# Shaping a nanobody against a CGNR zinc finger protein

An arginine extends from one helix of our target, a zinc finger CGNR domain-containing protein from the Terrabacteria group, offering a binder both a positive charge and a long hydrocarbon stem. The site around it takes in a neighboring helix and the loop between the two. Every structure and binding effect described here is inferred by computation, and none has been observed in an experiment.

The target sequence is: MPSPIPHDWTPAPCLDLVNSRWSDHLGSGRSYDRLPEPLFRRAFLKRWGYRVRDPDSAGGIARLAALRTVLRRVMDGYVSGRPLSAAQRRLLEVEANRARAVLRLRRRGGEEELALEHSGEEWDVVSSEIAASAARLIAERGAVKECANPNCSWMFVDESKAGTRRWCNVSVCGSLVNVRRHRSHAGNQSRLRRA

The starting nanobody is: QVQLQESGGGLVQAGGSLRLSCAASGSISKGSFMGWYRQAPGKQREFVAISFEEYTGYAGSVKGRFTISRDNAKNTVYLQMNSLEPEDTAVYYCNVDRNYPEYWGQGTQVTVSA

Residues are numbered sequentially along each chain, without an antibody numbering scheme. The arginine is the target's Arg73. At the start, the nanobody's CDR1 reaches it, CDR2 lies along the helices, and CDR3 meets the loop around the target's Ser85. Mutations are always in the nanobody, and each design is made from and compared with the best so far, the working design.

Design 1. Phe52→Tyr changes a CDR2 ring that rests against the target's Thr69, Val70 and Arg73. Predicted affinity increases, and this becomes the working design. Tyrosine keeps the same partners, while the nanobody's Phe33 now reaches Val70 too. The added hydroxyl shows no hydrogen bond, so a subtle shift in fit may be responsible.

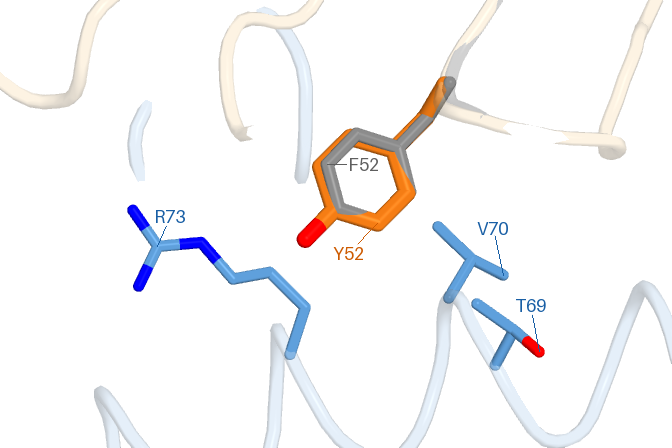
Phe52→Tyr beside Thr69, Val70 and Arg73, with the old side chain in gray, the new one in orange and target residues in blue. The close-ups each come from a single predicted structure, whose polar contacts are dashed; some don't hold up in repeat predictions, and the text doesn't count them.

Design 2. Gly57→Asn adds a side chain in CDR2, where glycine only grazes the target's Val94 and Arg98. This design is predicted to bind far worse and is dropped. The model cannot place it reliably, leaving no contacts to interpret, though asparagine may be too bulky here.

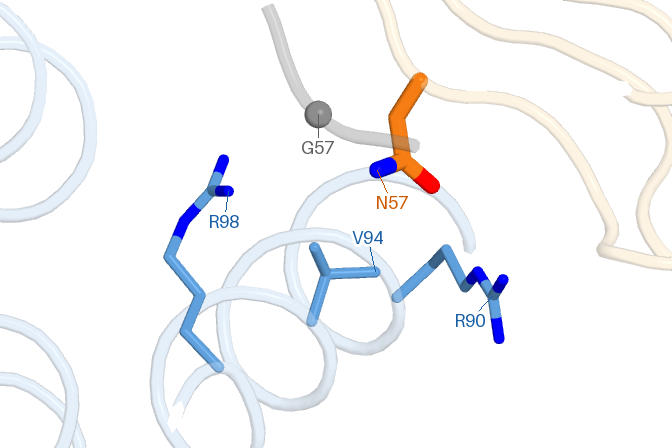
Gly57→Asn with the target's Arg90, Val94 and Arg98.

Design 3. Phe33→Ile replaces a CDR1 ring that touches the target's Val70, Arg73, Ala87, Gln88 and Leu91. By the model, the nanobody is far more likely to bind, so Ile33 is kept. It retains all those partners except Val70. Nearby, the nanobody's Ile50 gains Arg90 and Tyr52 trades Val70 for Leu91, while its Glu54 loses contact with Ala66 and a hydrogen bond to Thr69. A smaller, branched side chain plausibly lets the surfaces settle together better.

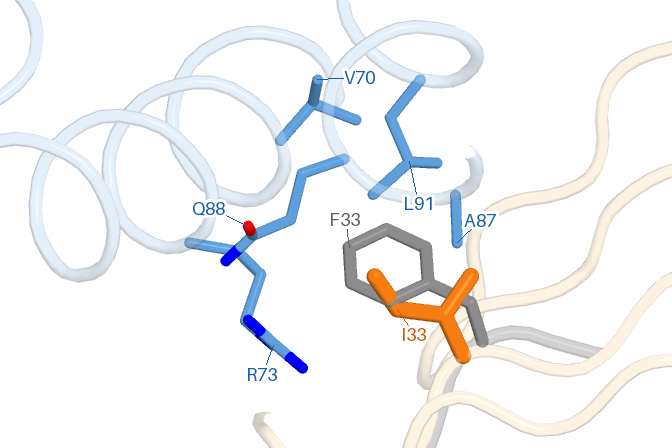
Phe33→Ile among the target's Val70, Arg73, Ala87, Gln88 and Leu91.

Design 4. Gly31→Pro and Ile50→Leu come together. In CDR1, Gly31 hydrogen-bonds through its backbone to the target's Arg73, and in CDR2, Ile50 lies against Ala87, Arg90 and Leu91. Predicted affinity decreases sharply, and neither is kept. No dependable complex emerges. Proline could distort the backbone or leucine could fit poorly, but the effects cannot be separated.

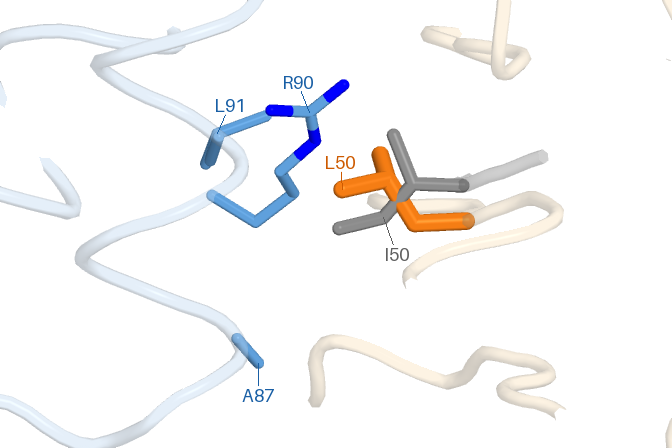
Ile50→Leu with the target's Ala87, Arg90 and Leu91.

Design 5. Gly57→Ser returns to the glycine that skims the target's Val94. Predicted binding is about the same, so glycine stays. Serine brushes Val94 and Arg98, and the nanobody's Lys63 is no longer near the like-charged Arg98. Together with design 2, this suggests room for only a small side chain.

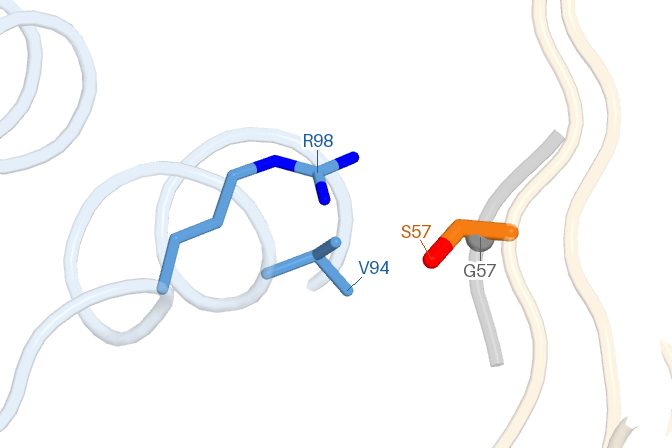
Gly57→Ser near the target's Val94 and Arg98.

Design 6. Ile50→Val shortens the side chain touching the target's Ala87, Arg90 and Leu91, while Asn99→Tyr replaces a CDR3 residue with a backbone hydrogen bond to Arg82. The model finds no real change in affinity, and the working design stands. Val50 holds only Leu91, Tyr99 leans on Arg73, and the nanobody's Tyr37 picks up Arg90. Gains and losses may cancel.

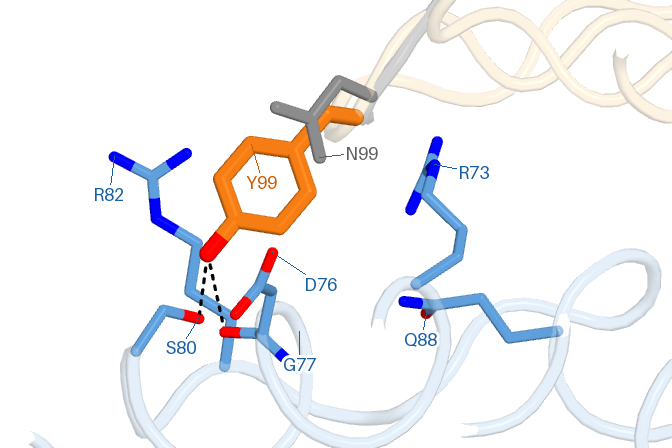
Asn99→Tyr with target residues including Arg73, Ser80 and Arg82.

Design 7. Tyr52→Leu and Tyr100→Asn remove rings that contact the target's Thr69, Arg73 and Leu91 from CDR2, and its Arg82 from CDR3. The pair is predicted to bind better and is carried forward. Leu52 keeps the same partners, and Asn100 makes a backbone hydrogen bond to Arg82. Neither position seems to need a ring, although either mutation could account for the gain.

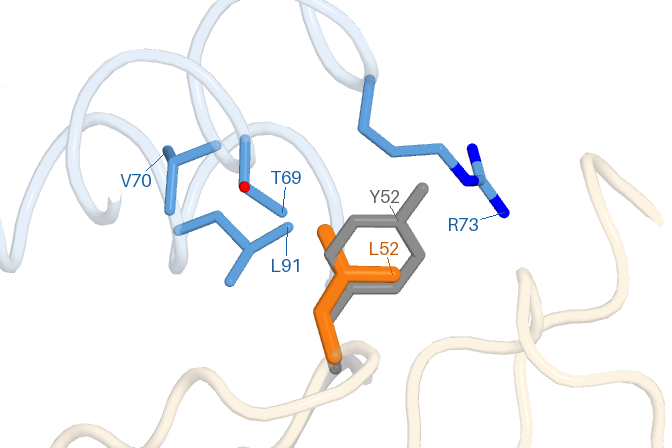
Tyr52→Leu with the target's Thr69, Val70, Arg73 and Leu91.

Design 8. Gly31→Asp puts a negative charge on the residue whose backbone bonds to the target's Arg73. Predicted affinity holds level, and the mutation is set aside. The backbone bond persists, with no salt bridge added.

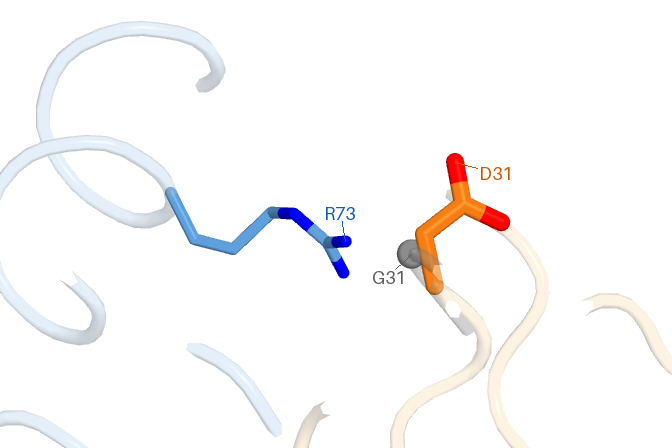
Gly31→Asp beside the target's Arg73.

Design 9. Gly31→Arg places the opposite charge at the same backbone contact with Arg73. The nanobody is about as likely to bind, by the model, and Gly31 remains. That bond again survives, though the nanobody's Asn99 loses its bond to Arg82. Since either charge is tolerated, position 31 probably works through its main chain.

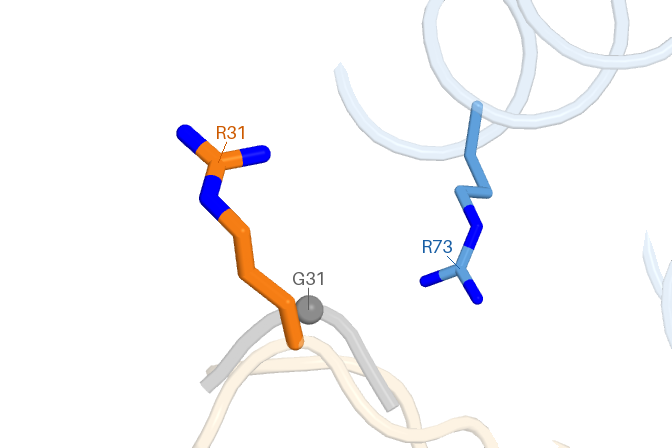
Gly31→Arg beside the target's Arg73.

Design 10. Tyr55→Phe is paired with Asn100→Asp. Tyr55, in CDR2, sits against the target's Ala66, Val70, Leu91 and Glu95 and hydrogen-bonds to Glu95, while Asn100 has its backbone bond to Arg82. The result is predicted to bind worse and is discarded. Both hydrogen bonds disappear: Phe55 also swaps Ala66 for Val94, and Asp100 simply rests against Arg82. Losing the hydroxyl that can donate to Glu95 is a plausible cost, but it is not tested alone.

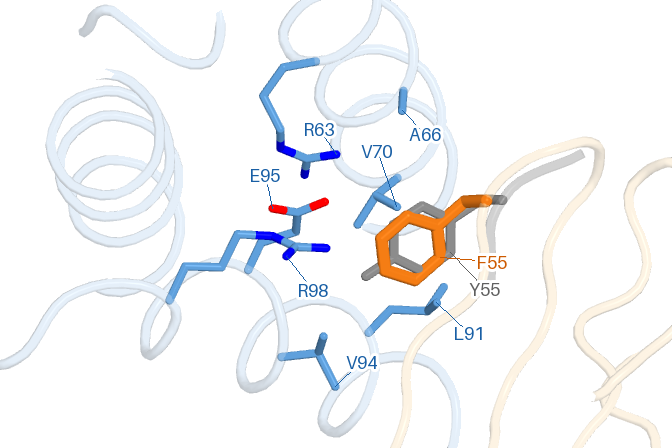
Tyr55→Phe with target residues including Ala66, Val70, Leu91, Val94 and Glu95.

Design 11. Pro101→Glu and Glu102→Asp alter the end of CDR3, where proline has no lasting target contact and glutamate lightly touches the target's Ala86 and Ala87. Predicted affinity increases, and both join the working design. Glu101 only brushes Ser85, but Asp102 nestles against Ser85 and Ala86 and hydrogen-bonds to the backbone of Ala86 and Ala87. The nanobody's Asn100 also gains bonds to Ser80 and the Gly77 backbone. A short carboxylate suits the free amide groups at the start of a helix, and removing proline may let the loop adjust, so the credit could be shared.

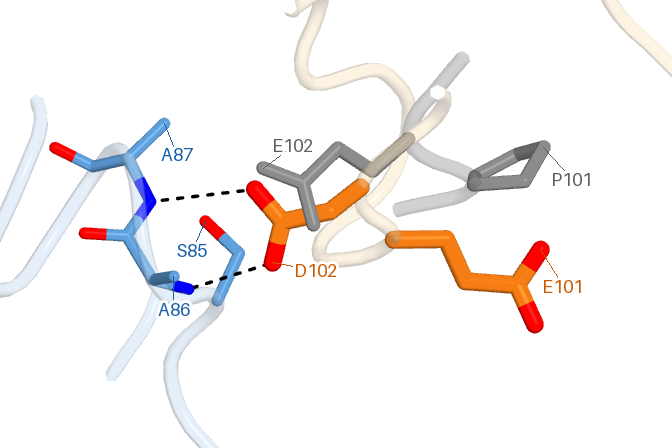
Pro101→Glu and Glu102→Asp near the target's Ser85, Ala86 and Ala87.

Design 12. Ser32→Met changes a CDR1 residue with no consistent target partner. Alongside it, Asp97→Leu replaces a CDR3 residue that forms a salt bridge with the target's Arg73, hydrogen-bonds to Ser85 and touches Ala87. The model rates this design far less likely to bind, and it is left behind. Met32 hardly reaches Arg73. Leu97 contacts Ser85, Ala87 and Gln88 without the polar bonds, and the nanobody's Ile33, Ile50 and Asn100 each lose some contact. Leaving Arg73 without its acidic partner is the likeliest cause, though methionine may contribute.

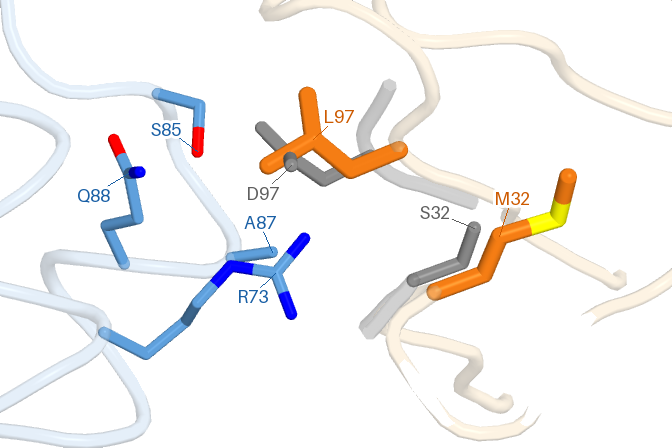
Asp97→Leu and Ser32→Met with the target's Arg73, Ser85, Ala87 and Gln88.

Design 13. Glu53→Asp shortens a CDR2 residue at the fringe of the target's Thr69. Asn100→Phe replaces one that now touches Gly77 and Arg82 and hydrogen-bonds to Ser80, Gln88 and the backbone of Gly77 and Pro83. Predicted binding is essentially unchanged, so neither is adopted. Asp53 has no stable contact, while Phe100 lies across Arg73, Asp76, Gly77 and Ser80, perhaps making up for lost bonds with buried surface.

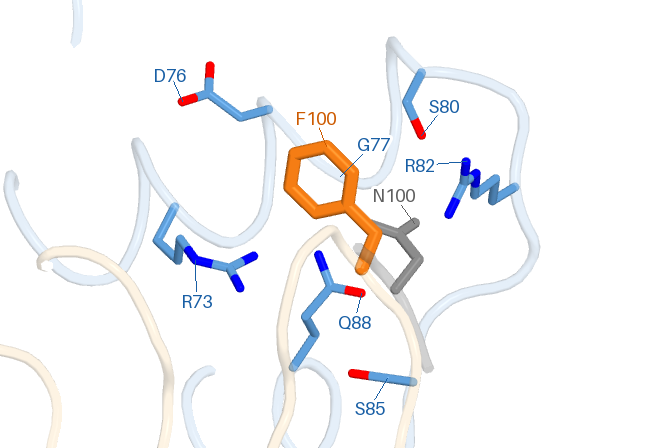
Asn100→Phe with target residues including Arg73, Asp76, Gly77 and Ser80.

Design 14. Asp97→Glu lengthens the acid paired with the target's Arg73 and Ser85, and Asn100→Gly removes the side chain nestled among Gly77, Ser80 and Gln88. Modelled affinity stays about where it was, as does the working design. Glu97 preserves the salt bridge and hydrogen-bonds to Gln88 instead of Ser85, while Gly100 just grazes Ser85. This supports a role for the charge at 97 and suggests that Asn100's bonds are dispensable, unless glutamate is compensating.

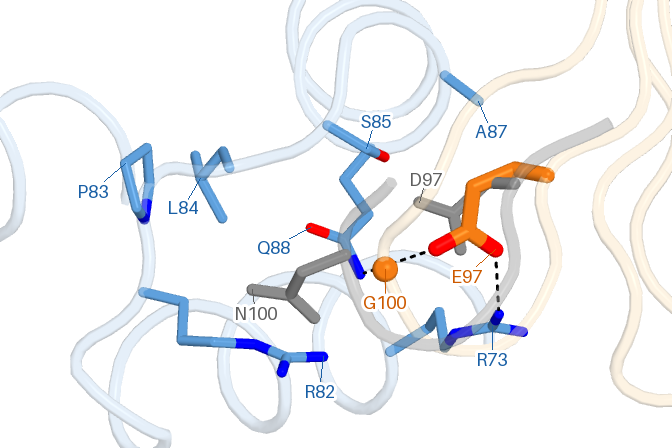
Asp97→Glu and Asn100→Gly with target residues including Arg73, Arg82, Ser85 and Gln88.

Design 15. Ile33→Thr and Ile50→Arg change residues that both touch the target's Leu91, with Ile33 also meeting Arg73, Ala87 and Gln88, and Ile50 meeting Arg90. The pair is predicted to bind much worse and is rejected. The model finds no trustworthy arrangement. Polar groups over Leu91, or a positive charge beside Arg90, could be to blame.

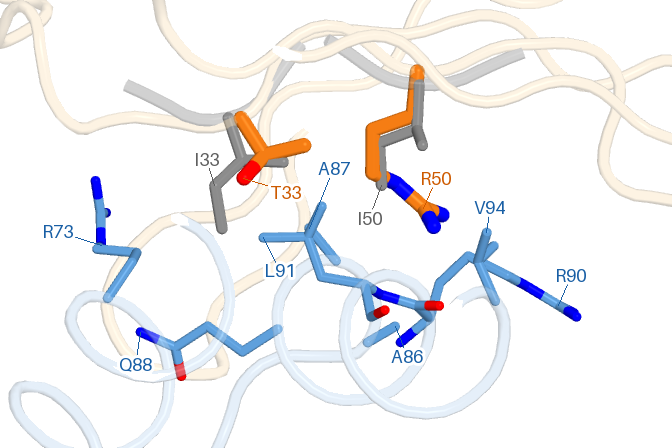
Ile50→Arg and Ile33→Thr, laid onto the working design's pose, with target residues including Arg73, Arg90 and Leu91.

Design 16. Glu53→Gly removes the side chain that skims the target's Thr69. There is no appreciable change in predicted affinity, and Glu53 stays. Glycine makes no persistent contact, so this position probably contributes little.

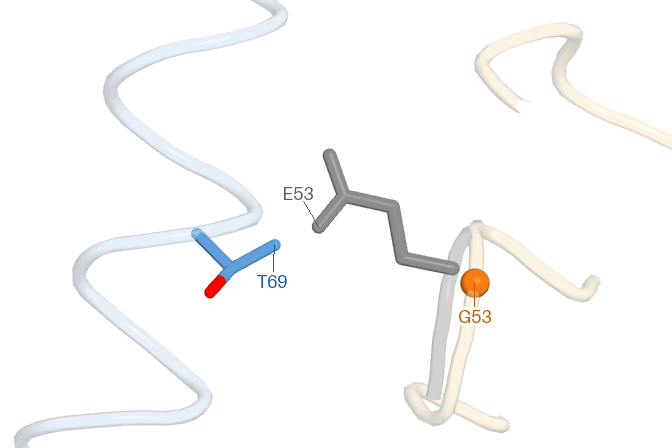
Glu53→Gly near the target's Thr69.

The best overall is design 11, which carries Phe33→Ile, Phe52→Leu, Tyr100→Asn, Pro101→Glu and Glu102→Asp. It is predicted to bind far better than the starting nanobody, with a confidently modelled interface.

Its sequence is: QVQLQESGGGLVQAGGSLRLSCAASGSISKGSIMGWYRQAPGKQREFVAISLEEYTGYAGSVKGRFTISRDNAKNTVYLQMNSLEPEDTAVYYCNVDRNNEDYWGQGTQVTVSA

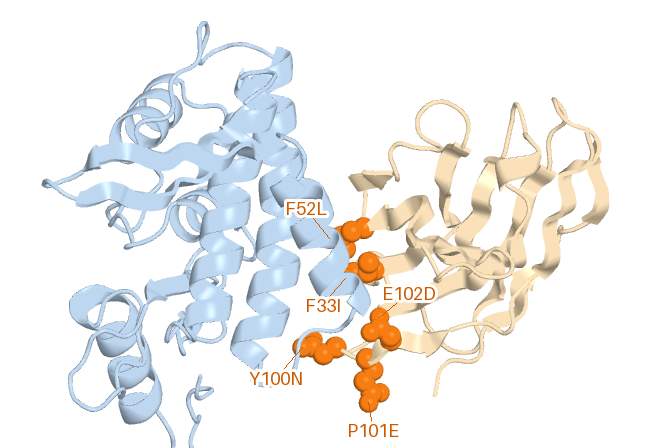
The final complex, with the target in pale blue, the nanobody in pale orange and side chains that differ from the start as orange spheres.

For this target, the predictions favor a compact hydrophobic center surrounded by well-placed polar groups. The nanobody's Ile33, Ile50 and Leu52 cover the target's Leu91 and the flank of Arg73, with isoleucine at 33 the clearest single gain. Framework Phe47 rests against Arg90 and Val94, and Tyr55 offers both a ring and a hydrogen bond to Glu95. In CDR3, the model favors an acid at 97 for Arg73 and, alongside Glu101, an aspartate at 102 for the backbone of Ala86 and Ala87.

Nanobody positions 53 and 100 appear permissive, and 31 accepts either charge while its backbone holds Arg73. The predictions argue against anything larger than serine at 57. More tentatively, since these mutations come in pairs, they argue against proline at 31, leucine at 50, polar replacements at 33 and 50, and giving up the hydroxyl at 55 or the negative charge at 97.